Designing a minibinder for a Pseudonocardia acyl carrier protein

The target, an acyl carrier protein from Pseudonocardia: MTEPETSALVTIIGKSMGYVLALPPLAPTDDFFGAGGDSGRAMQILSELVVRYGPDDSALAERLHEELVLAMFDDGTPEALAVVIGRY

The starting binder, 67 residues long: NEEEEGEEGVSEEDYEVIFYLLRLLKENGKEEYREEMREIARNAKSFKEFLRELLRLAKRIEAELAA

Predicted starting complex, target first:
Amino acid sequence: MTEPETSALVTIIGKSMGYVLALPPLAPTDDFFGAGGDSGRAMQILSELVVRYGPDDSALAERLHEELVLAMFDDGTPEALAVVIGRY
Amino acid sequence: NEEEEGEEGVSEEDYEVIFYLLRLLKENGKEEYREEMREIARNAKSFKEFLRELLRLAKRIEAELAA
Repeated sequence: MTEPETSALVTIIGKSMGYVLALPPLAPTDDFFGAGGDSGRAMQILSELVVRYGPDDSALAERLHEELVLAMFDDGTPEALAVVIGRY
Repeated sequence: NEEEEGEEGVSEEDYEVIFYLLRLLKENGKEEYREEMREIARNAKSFKEFLRELLRLAKRIEAELAA
């Protein structure tokens, strides 16, 4: 069963990525770097996601931040990032 | 000298190196380095250390590809 929070996060992340690039919201499978993103903006987005949706515990938040970097590298899409956040 | 590294700990140019080299590995099917990246994440004591170790890995891989 697909988690409703993950689906909402995909939409939220796509809007954030689009906003940073001055584009409409990115689709769940649109790669941030393919849409014209750079690593500085990518890191800005990841930082904001950890603050907003990550755990309050600083050790867990750092773990999430690390996993988001790996996910952005592997597949920098709203869908991929939402899956990672859903684990925390 | 400033000893304040609490903001990012790794330069913006280092981020570009990390993401570029790691994406190059993905595009060239070098999936075995993925486990090394996860091991770095498991062993890092801080996000700053994690990024530094990723940068070190990326530079090692670059040297290997150049050989």

The site is mostly helical. The target offers hydrophobic side chains at Phe33, Met43, Val69, Leu70, Met72 and Phe73, alongside Ser39 and the acidic Asp31, Glu62, Glu66 and Asp74. From the binder's first helix, Tyr15, Phe19 and Leu22 lie against this surface, Glu16 hydrogen-bonds to target Ser39, and Arg23 forms a salt bridge with target Asp31. Its second helix contributes Arg34 and Met37, and its third Phe47 and Phe50.

Every structure and outcome here is computed, and none is measured. Each mutant is built on the best binder so far, called the template, and compared with it.

1. What do arginine 23 to isoleucine, serine 46 to arginine and phenylalanine 47 to leucine do to binding? They are predicted to weaken it. No reliable pose emerges, so we can only consider what is removed. Binder Arg23 pairs with target Asp31, which isoleucine cannot do, and binder Phe47 rests on the target's Met43, His65, Glu66 and Val69, which leucine may cover less well. The template stays.

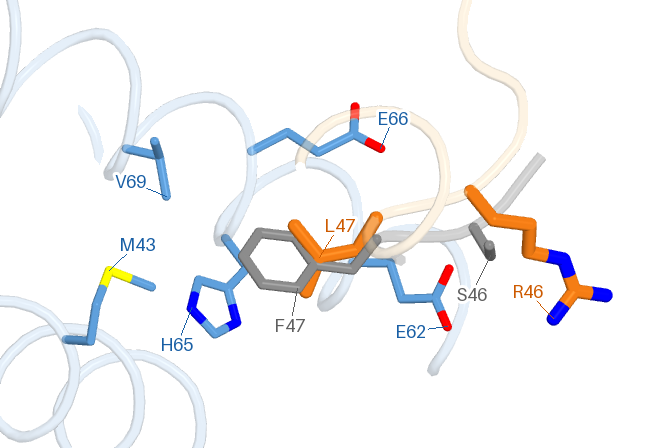
Phenylalanine 47 to leucine and serine 46 to arginine near target Met43, Glu62 and Glu66, with old side chains gray, new ones orange and target residues blue. Here and below, any dashes link polar atoms that lie close in one sampled model; the description keeps to bonds found in a majority of the models.

2. If glutamate 12 to isoleucine, glutamate 16 to glycine and leucine 54 to alanine were the only differences, would binding remain the same? No, it is predicted to decrease, and the pose is again uncertain. Glycine has no side chain to bond with target Ser39 and tends to destabilize helices, while alanine may leave a gap between the binder's helices. Either could contribute.

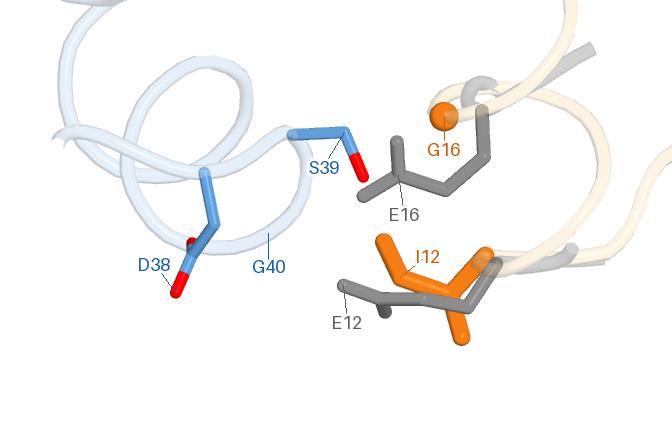
Glutamate 16 to glycine and glutamate 12 to isoleucine beside target Asp38, Ser39 and Gly40.

3. How do tyrosine 15 to leucine and serine 46 to threonine change affinity? The prediction leaves it about unchanged. Leucine gives up the tyrosine's contact with target Ser39 but keeps target Met43, and binder Ile18 now meets target Phe73. Threonine, like serine, only grazes the target. Position 15 apparently needs no aromatic ring, but the template is kept.

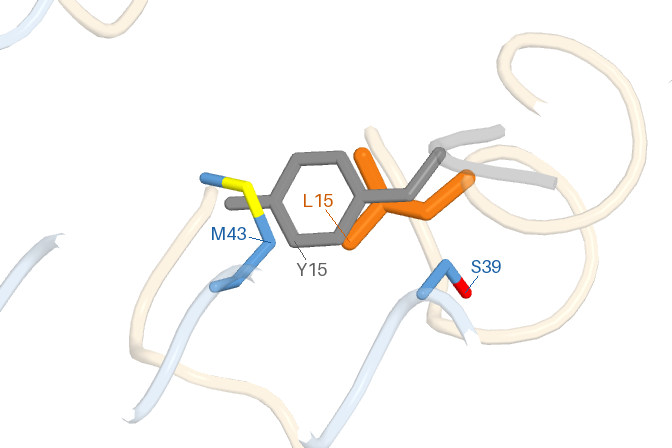
Tyrosine 15 to leucine beside target Ser39 and Met43.

4. Is binding tighter, looser or the same with glutamate 16 to aspartate and leucine 22 to phenylalanine? Tighter, by prediction. The shorter aspartate still hydrogen-bonds to target Ser39, and phenylalanine takes over the leucine's contact with target Phe73, plausibly a better fit of ring against ring. Binder Glu12 and Ile18 also gain contacts with target Gly40 and Phe73, respectively. We cannot divide the credit, and both mutations enter the template.

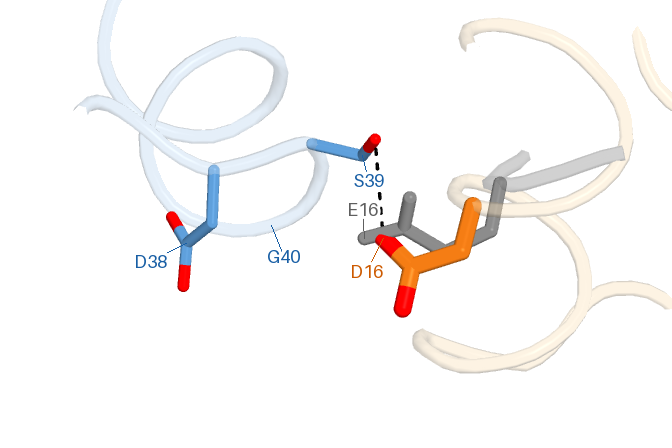
Glutamate 16 to aspartate beside target Asp38, Ser39 and Gly40.

5. Might isoleucine 18 to tyrosine, phenylalanine 47 to tyrosine and leucine 51 to asparagine make a weaker binder? Yes, a far weaker one is predicted, with no dependable pose. In the template, Ile18 touches target Phe73, and Phe47 and Leu51 both touch target Met43. Each replacement brings a polar group to a greasy contact, where burial may be costly.

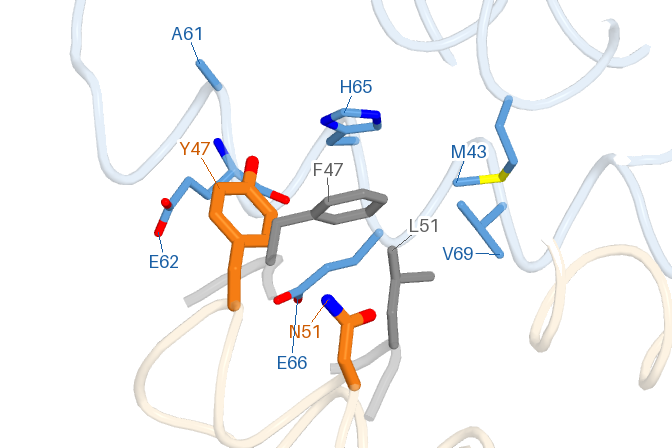
Phenylalanine 47 to tyrosine and leucine 51 to asparagine near target Met43, His65 and Val69, with the mutant laid onto the template's pose.

6. Do tyrosine 15 to isoleucine and asparagine 28 to glutamine reduce binding? No, they are predicted to increase it. Isoleucine keeps both of the tyrosine's partners, target Ser39 and Met43, whereas the earlier leucine kept only Met43. Binder position 28 makes no lasting contact with either side chain, and binder Glu12 leaves target Gly40. A snugger fit at 15 is plausible but unproven. Both mutations are carried forward.

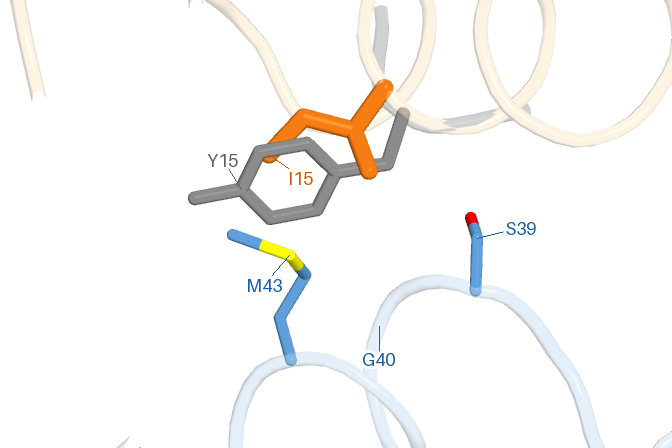
Tyrosine 15 to isoleucine beside target Ser39, Gly40 and Met43.

7. What happens to binding with isoleucine 15 to serine, phenylalanine 19 to valine and lysine 45 to asparagine? It weakens greatly in the prediction. Binder Phe19 spans the target's Phe33, Ser39, Met43, Met72 and Phe73, but valine reaches only the phenylalanines. Serine also lets go of target Met43, and binder Glu12 comes near the like-charged target Asp38. Position 45 remains marginal, so lost hydrophobic packing is the likelier cause.

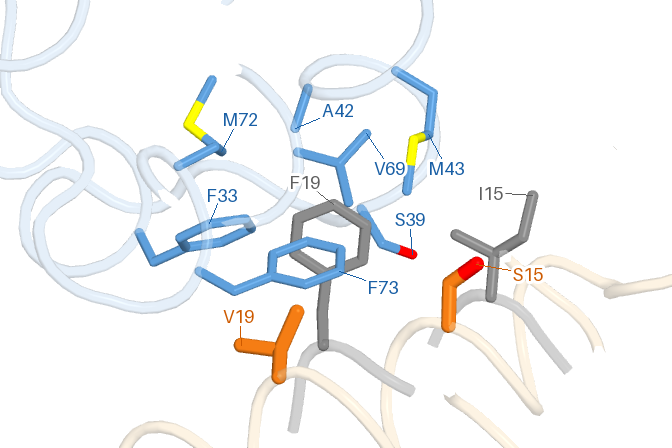
Phenylalanine 19 to valine and isoleucine 15 to serine among target Phe33, Ser39, Met43, Met72 and Phe73.

8. Would binding remain the same with phenylalanine 22 to methionine and arginine 23 to lysine? No, it is expected to decrease. Methionine still lies against target Phe73. Lysine keeps the positive charge, yet loses the arginine's salt bridge to target Asp31, its hydrogen bond to the target's Met72 backbone and its packing on target Phe73. Arginine's broad, flat tip seems to offer more than charge alone.

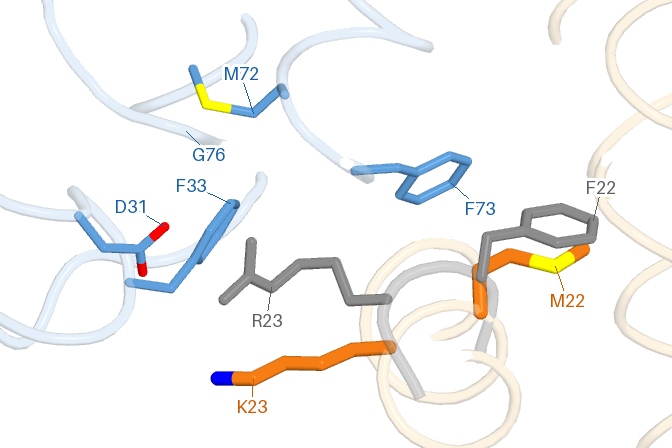
Arginine 23 to lysine and phenylalanine 22 to methionine near target Asp31, Phe33, Met72 and Phe73.

9. How is affinity affected by aspartate 16 to glutamine and phenylalanine 22 to isoleucine? It is predicted to fall sharply. The aspartate's hydrogen bonds to target Ser39 disappear, and neutral glutamine merely brushes that residue. Isoleucine still touches target Phe73, though without a ring. Binder Arg23 gains a bond to the backbone of that same Phe73, evidently too little to compensate.

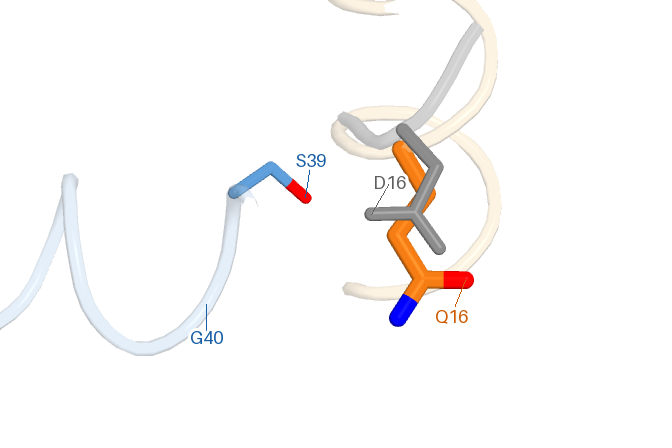
Aspartate 16 to glutamine beside target Ser39 and Gly40.

10. What is the verdict on isoleucine 15 to threonine and phenylalanine 19 to histidine? Much looser, as modelled. Both replacements are more polar, and both lose target Met43. Histidine keeps target Phe33 and Phe73 but also loses Ser39 and Met72, while binder Arg23 slips off the target's aromatic rings. Having a ring at 19 does not appear sufficient.

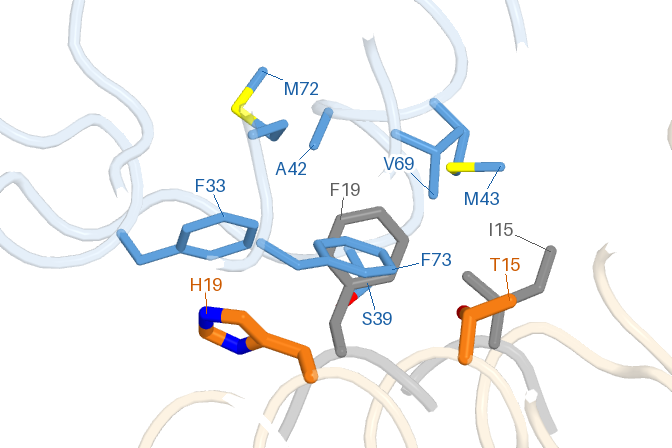
Phenylalanine 19 to histidine and isoleucine 15 to threonine among target Phe33, Met43, Met72 and Phe73.

11. Do phenylalanine 19 to leucine and arginine 42 to glutamine make a weaker binder? Yes, the predicted loss is large. Position 42 only skims target Arg63, before and after. Leucine holds the target's Phe33, Ser39 and Phe73 but misses Met43 and Met72, just as valine and histidine do. Position 19 seems to need phenylalanine's reach as well as its hydrophobicity.

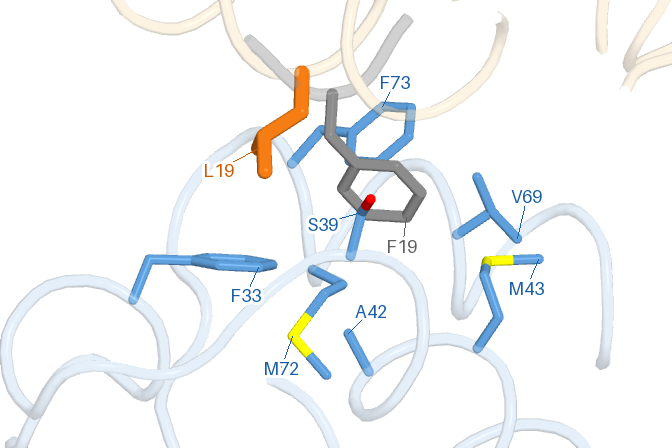
Phenylalanine 19 to leucine among target Phe33, Ser39, Met43, Met72 and Phe73.

12. Is binding reduced by phenylalanine 22 to arginine and phenylalanine 47 to serine? Yes, according to the prediction. The new arginine bonds to the target's backbone and pairs with target Asp31, but binder Arg23 loses that same salt bridge. Serine hydrogen-bonds to target His65 while abandoning Met43, Glu66 and Val69. The added polar bonds apparently do not repay the lost packing.

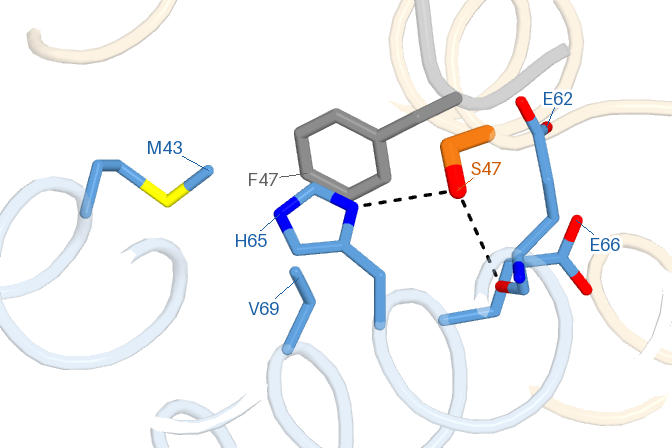
Phenylalanine 47 to serine near target Met43, His65, Glu66 and Val69.

13. What do phenylalanine 22 to tryptophan and serine 46 to lysine do to binding? They are predicted to weaken it greatly. Tryptophan keeps the contact with target Phe73 and adds a hydrogen bond to its backbone, but binder Arg23 no longer rests on target Phe33 or Phe73. Lysine forms no salt bridge with target Glu62 or Glu66. The larger ring may crowd its neighbour.

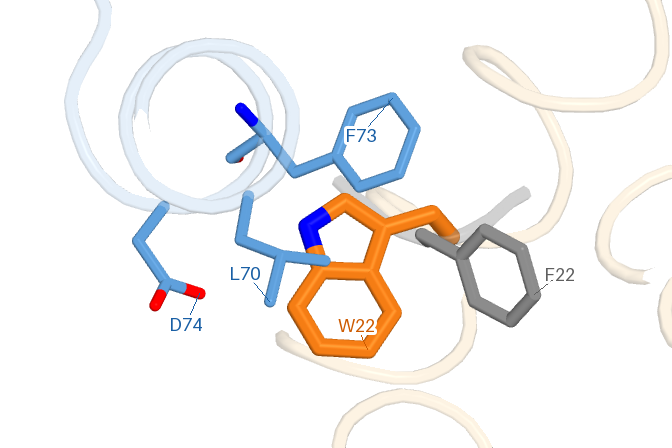
Phenylalanine 22 to tryptophan near target Leu70, Phe73 and Asp74.

14. If only phenylalanine 22 to tyrosine and phenylalanine 47 to proline were introduced, would binding hold? No, it is predicted to drop steeply, and no trustworthy pose is found. Proline removes the broad ring lying on target Met43 and Val69, and tyrosine adds a hydroxyl near target Phe73. Without a pose, we cannot tell which matters more.

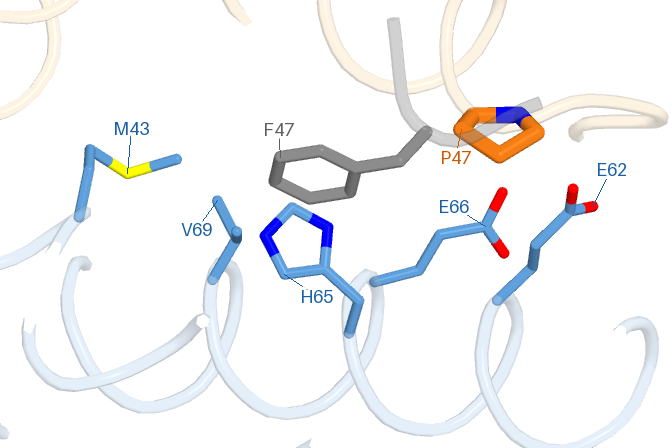
Phenylalanine 47 to proline near target Met43, Glu62, His65 and Val69.

15. How do arginine 23 to glutamate, lysine 26 to arginine and leucine 54 to phenylalanine change affinity? They lower the predicted affinity greatly and leave the pose unresolved. In the template, these positions meet target Asp31, Asp74 and Phe73, respectively. Glutamate would face Asp31 with a like charge, making repulsion a natural suspect, though the bulkier residue at 54 could also disturb packing.

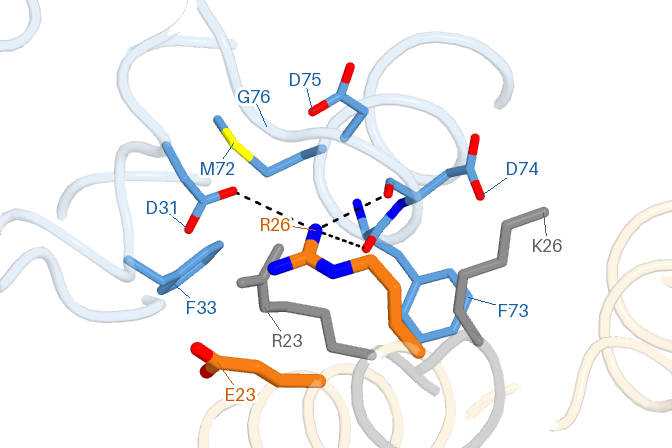
Arginine 23 to glutamate and lysine 26 to arginine near target Asp31, Phe33, Phe73 and Asp74.

16. Tighter, looser or the same with phenylalanine 22 to arginine, methionine 37 to leucine and phenylalanine 47 to aspartate? Far looser in the model, and the binder sits differently. Arginine again pairs with target Asp31, and leucine preserves the methionine's contacts with target Leu70 and Phe73. Aspartate retains only a faint touch on target Met43, and probably suits this hydrophobic patch and its flanking glutamates poorly.

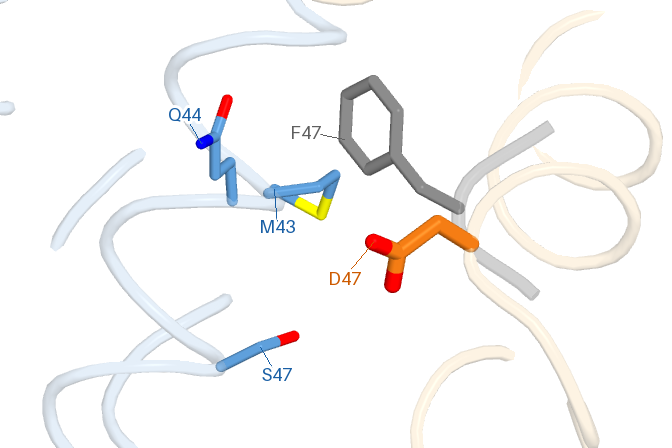
Phenylalanine 47 to aspartate near target Met43, Gln44 and Ser47, with the template laid onto the new pose.

17. Might aspartate 16 to serine and phenylalanine 22 to valine weaken the binder? Yes, predicted binding is much weaker. Serine preserves the hydrogen bonds to target Ser39, and valine still touches target Phe73, so these contacts explain little. Binder Arg23 does lose its hold on the target's Phe73 and Met72 backbone, perhaps because a smaller neighbour supports it less well.

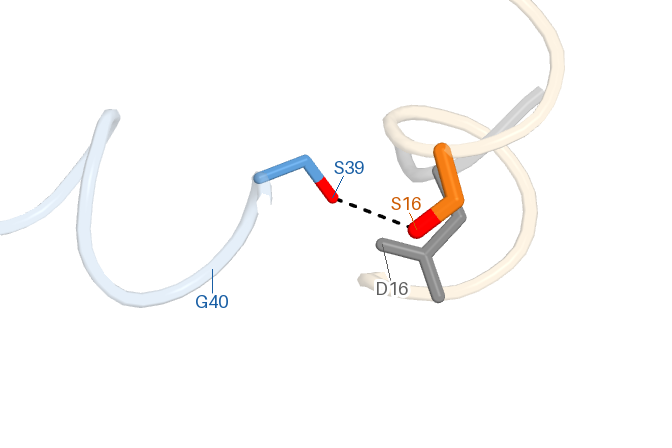
Aspartate 16 to serine beside target Ser39 and Gly40.

18. Do valine 17 to tyrosine, isoleucine 18 to leucine and glutamate 27 to arginine reduce binding? No, they are predicted to increase it. The contacts do not show why: binder positions 17 and 27 have no steady partner, leucine touches target Phe73 more lightly than isoleucine, and hydrogen bonds from binder Arg23 and Ala41 are lost. A steadier helix or a better charge match to the acidic target is conceivable. All three mutations are kept.

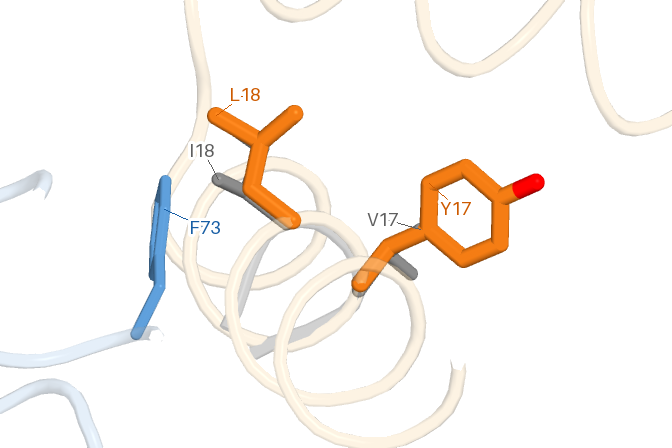
Isoleucine 18 to leucine and valine 17 to tyrosine, with target Phe73.

This last template is the best design overall: NEEEEGEEGVSEEDIDYLFYLFRLLKRQGKEEYREEMREIARNAKSFKEFLRELLRLAKRIEAELAA

It carries Ile15, Asp16, Tyr17, Leu18, Phe22, Arg27 and Gln28. Its interface is modelled with confidence, and its predicted binding is far better than the starting binder's.

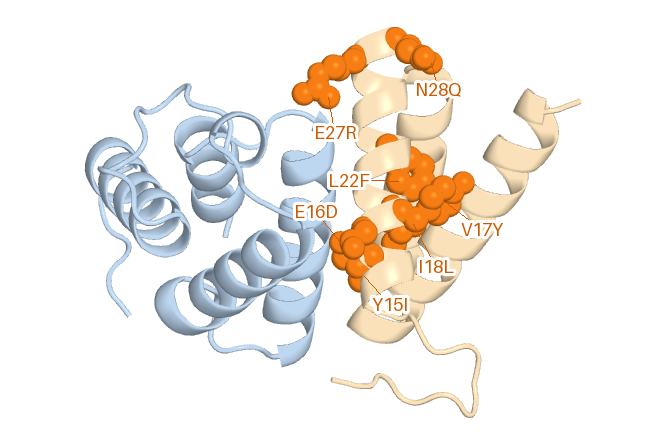
The final complex, with the target pale blue, the binder pale orange and side chains that differ from the start as orange spheres.

What, then, does this target want? Because the mutations come in groups, each preference is an inference. The predictions favor a hydrophobic core on the binder, with Phe19 spanning the target's Phe33, Met43, Met72 and Phe73, Phe22 against target Phe73, and Phe47 over target Met43 and Val69. Position 15 suits a sizeable nonpolar side chain against target Met43, with isoleucine in the best design. Binder Met37, Phe50 and Leu54 complete the packing across the target's Val69, Leu70 and Phe73.

Around that core, the predictions favor binder Asp16 bonding to target Ser39 and binder Arg23 pairing with target Asp31, while the retained Lys26 and Arg34 meet target Asp74. They argue against small or polar replacements at binder positions 15, 19 and 47, against exchanging Phe22 even for another aromatic, against removing or reversing the charge at 23, and against trading hydrophobic packing for extra hydrogen bonds.